Designing a minibinder against the UPF0346 protein TPAS_292

The target is TPAS_292, a UPF0346 protein from Carnobacteriaceae, and the sequence here may be one domain of it. Its site is a helical surface where acidic side chains lie among aromatic, aliphatic and other polar ones.

Target sequence: MRQSFYLFILTYRDPYKKDDKTTFANRVSEDIGFPKQMTDYHELADYLELSGEYTEFMSVFDELFEVYVERNRD

The starting design is a helical minibinder of 93 residues: SLIKELLAVAKKFTALIQTINAILNKVLAKVKAADSEKEKKKLIKKNKKILYPLFDPRRKANQIVLKIAKKIDKLTGGGPGVGKKLLKAAVNN

The predicted pose of the binder on its target:
């Protein structure tokens, strides 16, 4: 099973939900340049920070990355 | 109460995050408006000394807010997300 952060985030996509996690996931799905193979926290954080498109989502990103890591701890 | 004190601390860190985001949004506005990846990278290099020192303090503040929110979840017994909702209400008040 693939363990990419990108695919994990896409599980939160929903055209009707308006919560912060869904909104972030929808934005990621629309980002053609998103680094789909990247799994390292600091590399992902740098991409998100420096793109300027995710500044308001960094709290949601930190929250979801913690869930991602916890599920891979098994 | 303990929950009230936790919310007050989380509110202070949330305010710091909001201040950092405002600075970042100002600096990154030109990056977002750039027509090419080459120009975006150029603008980031020009503003590196303003941008990079802000990322770690915001990350640490956010980790504290998340820990507080989870602690409130446990104290209320209401399940995931209660602390986040209470904090959102406290910040918007």
């Amino acid at each position: 099973m693939r363990q990419s952060f990108y695919l994990f985030i896409l599980t939160y996509r929903d055209p009707y939900k308006k919560d912060d996690k869904t909104t972030f996931a929808n934005r990621v799905s629309e980002d053609i340049g998103f680094p789909k193979q990247m799994t390292d926290y600091h590399e992902l954080a740098d991409y998100l920070e420096l793109s300027g498109e995710y500044t308001e989502f960094m709290s949601v990103f930190d929250e979801l990355f913690e869930v991602y890591v916890e599920r891979n701890r098994d | 109460s303990l929950i009230k004190e936790l919310l007050a601390v989380a509110k202070k860190f949330t305010a710091l995050i909001q201040t950092i985001n405002a600075i970042l949004n100002k600096v990154l506005a030109k990056v977002k408006a750039a027509d090419s990846e080459k120009e975006k990278k150029k603008l980031i290099k020009k503003n590196k000394k303003i941008l990079y020192p802000l990322f770690d303090p915001r990350r640490k503040a956010n980790q504290i807010v998340l820990k507080i929110a989870k602690k409130i979840d446990k104290l209320t017994g209401g399940g995931p997300g209660v602390g986040k909702k209470l904090l959102k209400a406290a910040v918007n008040n």

Every structure and outcome here is computed, and none is measured at the bench. Each candidate makes a swap in the running best, initially the starting design, and is judged against it.

1. Binder Leu66, on helix 2, rests against target Glu63. What happens with L66N, which puts a polar amide there? Prediction: The swap is computed to be unfavorable. The candidate has no reliable placement on the target, so its contacts are unknown. Leucine may cover the carbon stretch of the glutamate better than asparagine can.

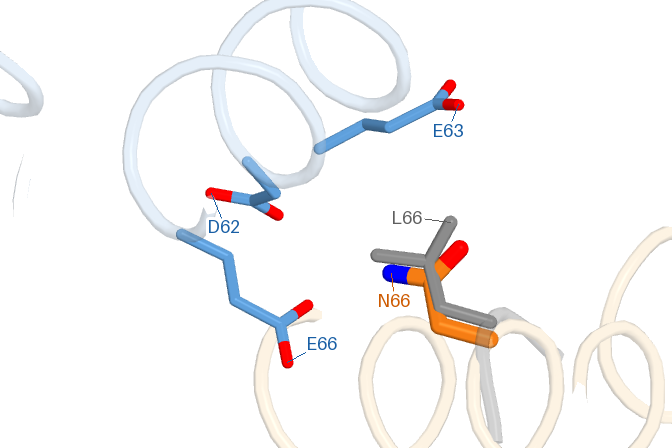
L66N is overlaid on the earlier pose, with the old side chain gray, the new one orange, and target Asp62, Glu63 and Glu66 blue. Here and below, any dashes link polar atoms that lie close in one sampled model; the text counts only contacts that most of the models share.

2. Binder Arg58, on helix 2, forms a salt bridge with target Glu49 and lies against the target's Met58. How does R58M fare, with a long but uncharged side chain? Prediction: It comes out far behind, and its modelled binding geometry is uncertain. Methionine cannot pair with a carboxylate, which suggests that a long, flexible chain alone is insufficient here.

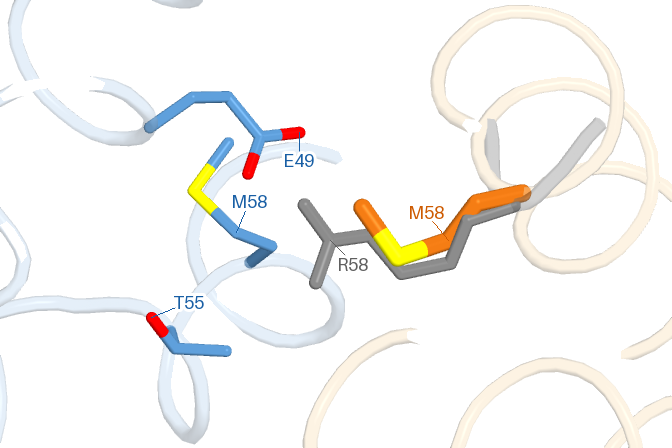
R58M is overlaid on the earlier pose beside target Glu49, Thr55 and Met58.

3. On helix 1, binder Ile17 only grazes target Ser59. What does an imidazole ring do there, in I17H? Prediction: Predicted affinity decreases, and no dependable complex emerges. So slight a contact does little to explain the result, though isoleucine may help the binder's own helices fit together.

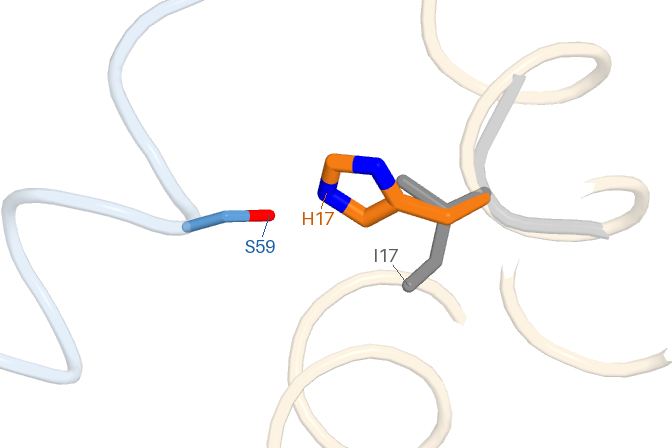
I17H is shown on the earlier pose near target Ser59.

4. Binder Arg59, on helix 2, leans on target Tyr41 and hydrogen-bonds to it. What if R59F offers that tyrosine an aromatic neighbour? Prediction: The swap is predicted to be damaging, with the binder's position left in doubt. A phenyl ring cannot supply the hydrogen bond and may fit less easily than a flexible chain.

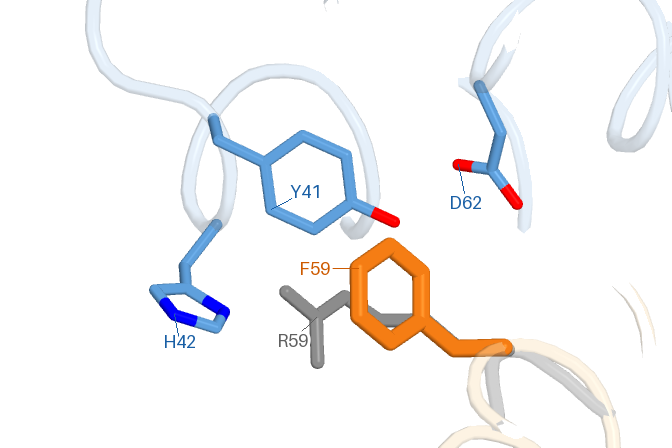
R59F is set on the earlier pose with target Tyr41, His42 and Asp62.

5. Return to binder Leu66 and its contact with target Glu63. How does L66R do, bringing a positive charge near that acid? Prediction: This candidate comes out behind. No trustworthy arrangement is found, so a salt bridge cannot be assumed. Taken with asparagine, the result suggests that this position prefers a nonpolar side chain despite its acidic surroundings.

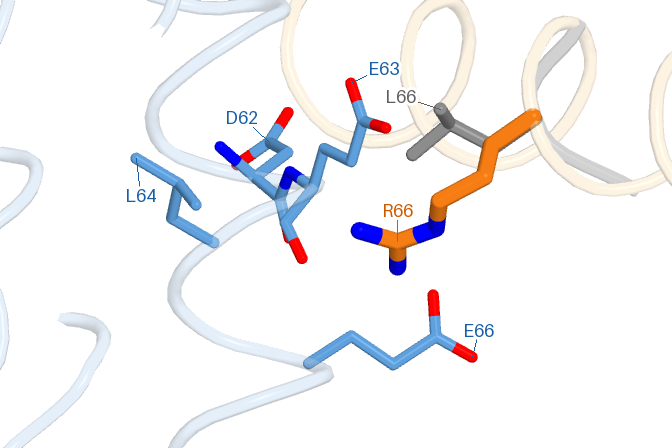
L66R is overlaid on the earlier pose among target Asp62, Glu63, Leu64 and Glu66.

6. Binder Arg58 pairs with target Glu49 and touches target Met58. What follows from R58Q, which substitutes a neutral hydrogen-bond donor? Prediction: The swap is computed to be strongly unfavorable, and the docking is unresolved. Glutamine and methionine both lack arginine's charge and full reach, so one or both of those features probably matter.

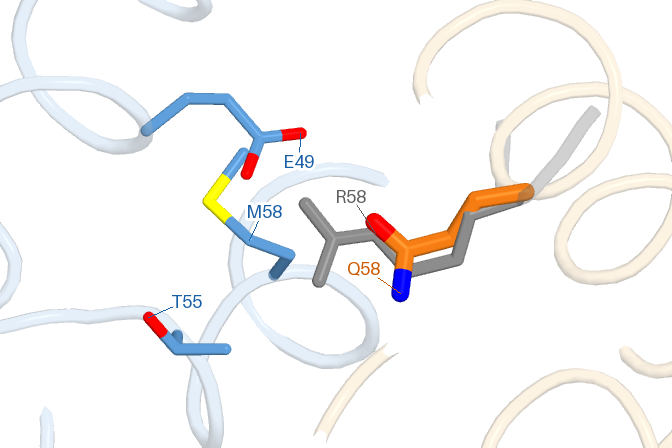
R58Q appears on the earlier pose with target Glu49, Thr55 and Met58.

7. Binder Phe55, on helix 2, sits against target Glu49 and Leu50. What does F55Y change by adding a hydroxyl? Prediction: Predicted affinity increases greatly, and this candidate becomes the running best. Tyr55 lies against target His42, Ala45, Asp46 and Glu49, and hydrogen-bonds to Asp46. The whole binder shifts. Its Tyr52 gains contact with target His42 and a hydrogen bond to Asp46, its Leu28 meets target Glu49, and its Asn21, Leu24 and Asn25 leave target Thr55. The hydroxyl plausibly favors this new seating by giving the aspartate a polar partner.

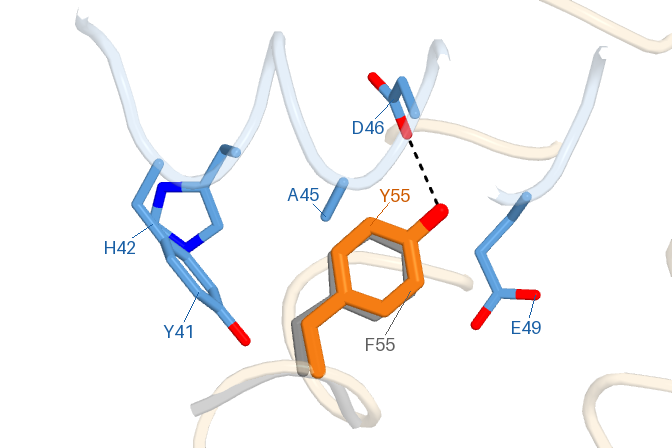
F55Y is shown with the old binder laid onto the new pose, beside target Tyr41, His42, Ala45, Asp46 and Glu49.

8. In this pose, binder Asp56 on helix 2 hydrogen-bonds to target His42. What of D56N, which keeps the shape and removes the charge? Prediction: It is predicted to be severely damaging, and no clear bound arrangement remains. A carboxylate may be the better acceptor for the histidine, or may steady nearby positive side chains on the binder itself.

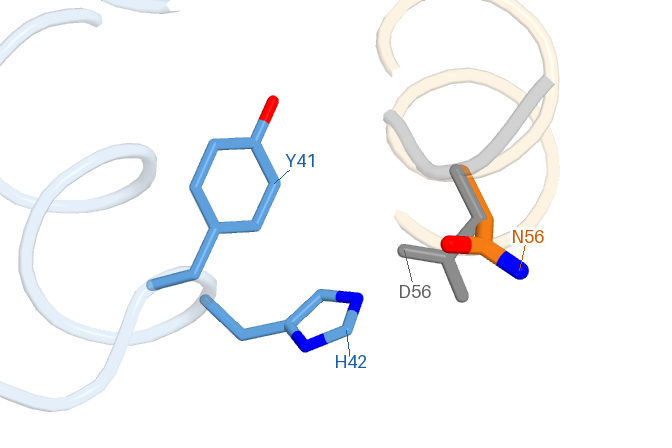
D56N is seen next to target Tyr41 and His42.

9. Binder Tyr55 contacts target His42, Ala45 and Glu49, and both touches and hydrogen-bonds to Asp46. Where does Y55A land, leaving only a methyl group? Prediction: The candidate comes out far behind and cannot be placed with confidence. Alanine has neither the length to span this patch nor a donor for its acids, which likely accounts for the loss.

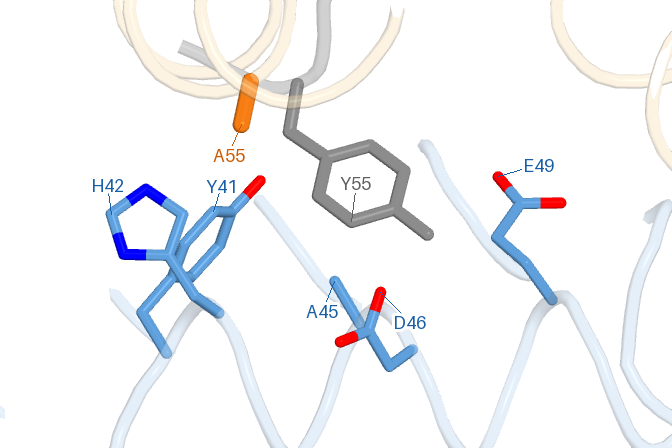
Y55A is overlaid on the earlier pose facing target Tyr41, His42, Ala45, Asp46 and Glu49.

10. Binder Arg59 now rests against target Tyr41, Asp62 and Phe65. How does a flexible nonpolar chain compare, in R59M? Prediction: Predicted affinity decreases. Met59 still touches target Tyr41 and Asp62 but no longer reaches Phe65. Since phenylalanine also falls behind here, albeit from the earlier pose, arginine's length and its charge near an acidic surface may both contribute.

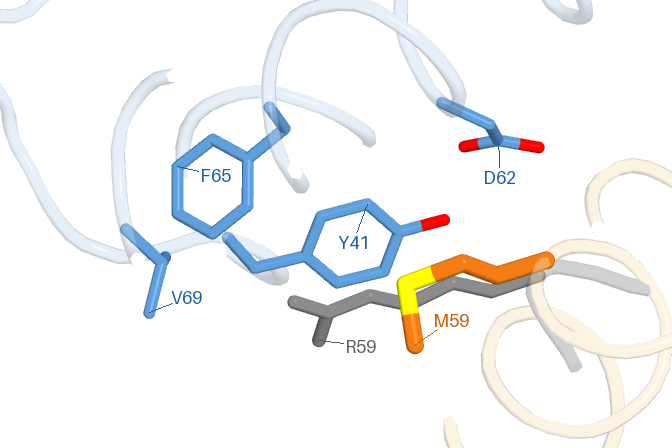
R59M is drawn with target Tyr41, Asp62, Phe65 and Val69.

11. Binder Leu24, on helix 1, just brushes target Glu49. What comes of L24I, which moves the side chain's branch toward the backbone? Prediction: The swap is computed to be favorable and joins Tyr55 in the running best. Ile24 makes fuller contact with Glu49, while binder Tyr52 loses its hydrogen bond to target Asp46 and binder Lys84 its salt bridge to target Asp20. A closer local fit may outweigh those losses, but the contacts alone do not settle why.

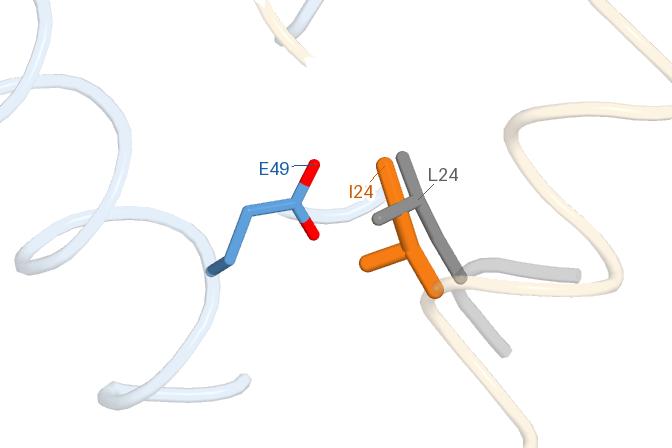
L24I is shown beside target Glu49.

12. Binder Tyr52, on helix 2, lies against target His42 and Asp46. What happens when Y52Q trades the ring for an amide? Prediction: Predicted affinity decreases sharply. Gln52 hydrogen-bonds to Asp46 but gives up the packing against both target residues. The broad aromatic surface therefore seems to be worth more here than a hydrogen bond alone.

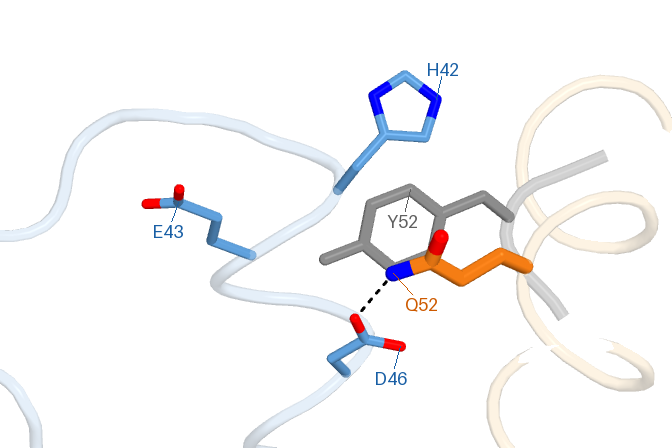
Y52Q appears with target His42, Glu43 and Asp46.

13. Binder Arg58 still has its salt bridge to target Glu49 and its contact with target Met58. How does R58L fare, with a helix-friendly hydrophobic residue? Prediction: It is computed to be highly unfavorable, yielding no convincing pose. Leucine, methionine and glutamine differ in shape and polarity but are all neutral, which points to the salt bridge as the shared loss.

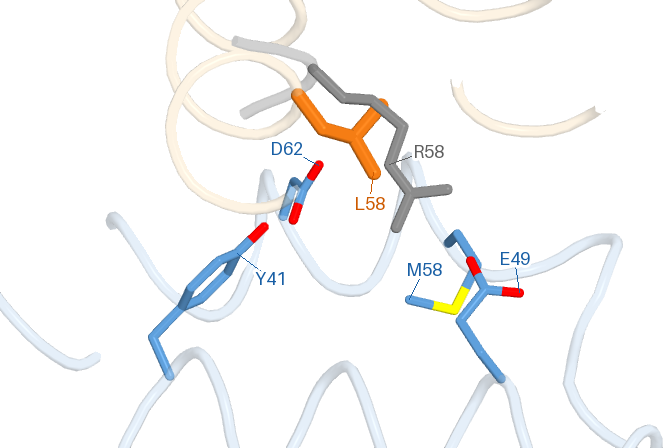
R58L is set on the earlier pose near target Tyr41, Glu49, Met58 and Asp62.

14. Binder Tyr55 spans target His42, Ala45, Asp46 and Glu49, with a hydrogen bond to Asp46. What does Y55R do, replacing the ring with a long, charged chain? Prediction: The swap is predicted to be advantageous and is carried forward with Ile24. Arg55 forms salt bridges with target Asp46 and Glu49, hydrogen-bonds to His42, and lies along Tyr41, His42 and Ala45. Binder Val31 and Lys32 gain contact with target Leu50, and binder Tyr52 recovers its hydrogen bond to Asp46. Meanwhile, binder Asp56 parts from target His42, and binder Arg59 from target Phe65. Arginine probably preserves tyrosine's reach and hydrogen bonding while adding a charge that suits the acids.

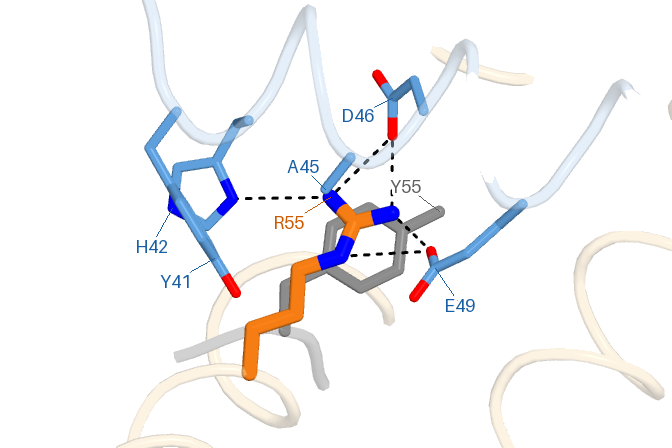
Y55R is drawn among target Tyr41, His42, Ala45, Asp46 and Glu49.

15. Binder Asn21, on helix 1, has only a glancing contact with target Met58. What does a bulky indole bring, in N21W? Prediction: This candidate comes out far behind. Trp21 presses against target Glu49 and Met58, while binder Arg58 loses its own contact with that methionine. The ring may be intruding on space that the arginine uses to better effect.

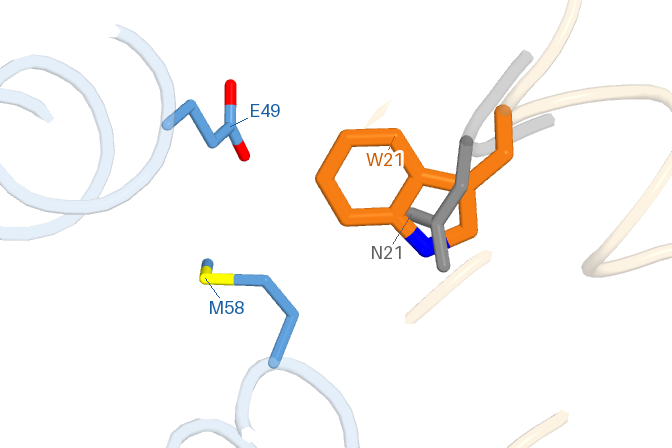
N21W is seen alongside target Glu49 and Met58.

16. Binder Asn62, on helix 2, sits against target Ser59 and hydrogen-bonds to its backbone. What results when N62A removes the amide? Prediction: The swap is predicted to be very damaging. Ala62 merely skims target Asp62. Binder Gln63 gains packing and a hydrogen bond with target Glu66, while binder Tyr52 loses its packing against target Asp46. The new contacts apparently cannot replace the hold on Ser59.

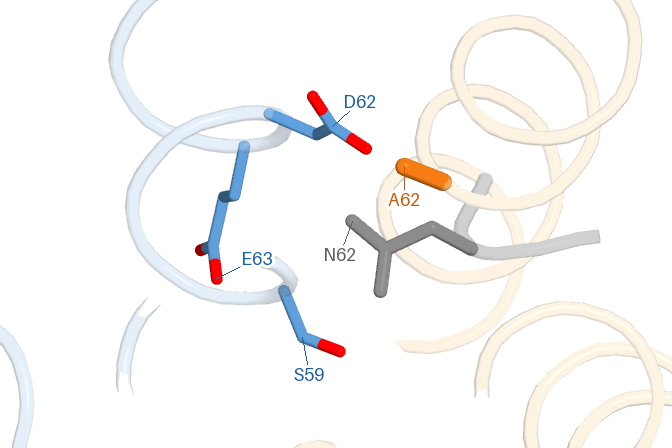
N62A is shown with target Ser59, Asp62 and Glu63.

17. Consider binder Asn62 again, nestled against target Ser59 and bonded to its backbone. How does N62R do, with target acids close by? Prediction: Predicted affinity decreases steeply. Arg62 forms a salt bridge with target Asp62, and binder Gln63 hydrogen-bonds to target Glu66. However, binder Arg58 loses its own bridge to Asp62, its hydrogen bond to target Tyr41 and its contact with target Met58. Both replacements for Asn62 forfeit the backbone bond, a likely common cause, and this one may also compete with Arg58.

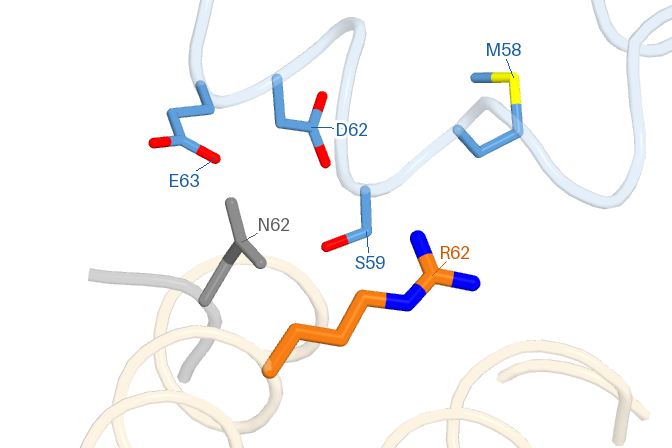
N62R appears beside target Met58, Ser59, Asp62 and Glu63.

The best design overall is candidate 14, which carries L24I/F55R relative to the start, with position 55 having passed through tyrosine. It comes out far ahead of the starting design in the prediction, and its interface is modelled with confidence.

Final sequence: SLIKELLAVAKKFTALIQTINAIINKVLAKVKAADSEKEKKKLIKKNKKILYPLRDPRRKANQIVLKIAKKIDKLTGGGPGVGKKLLKAAVNN

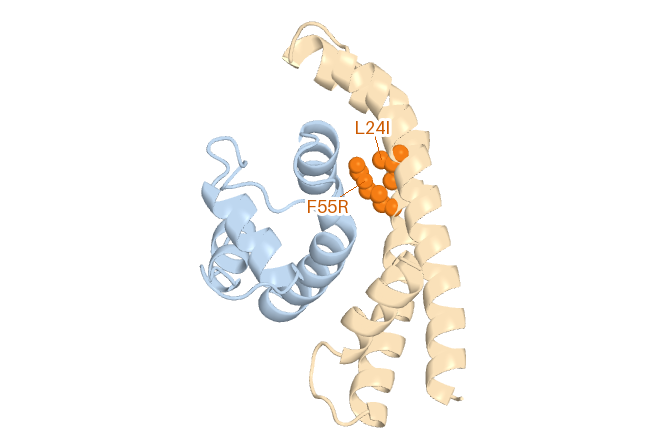
The whole final complex shows the target in pale blue, the binder in pale orange, and side chains that differ from the start as orange spheres.

So what does this target want from a binder? The predictions favor an interface carried by helix 2, with long positive side chains at particular places. Binder Arg55 pairs with target Asp46 and Glu49, binder Arg58 with Glu49 and Asp62, and binder Arg59 with Glu66 while resting on Tyr41. They also favor an aromatic ring at binder position 52 against target His42 and Asp46, a compact amide at 62 for the backbone of target Ser59, and leucine at 66 against target Glu63. Around these, binder Leu28, Val31, Lys32 and Ile44 gather on target Leu50, and binder Lys84 bridges to target Asp20 and Glu63, though no swap tests them.

Isoleucine is preferred at binder positions 17 and 24, and aspartate at 56, in the settings where they are tested, although none is a main contact in the final complex. The predictions argue against neutral replacements for binder Arg58 or Arg59, a tiny side chain at 55 or 62, and a bulky one at 21. They also discourage adding arginine just because an acid is near, as at 62 and 66: positive charge seems to help where it reaches a partner without displacing a more valuable contact.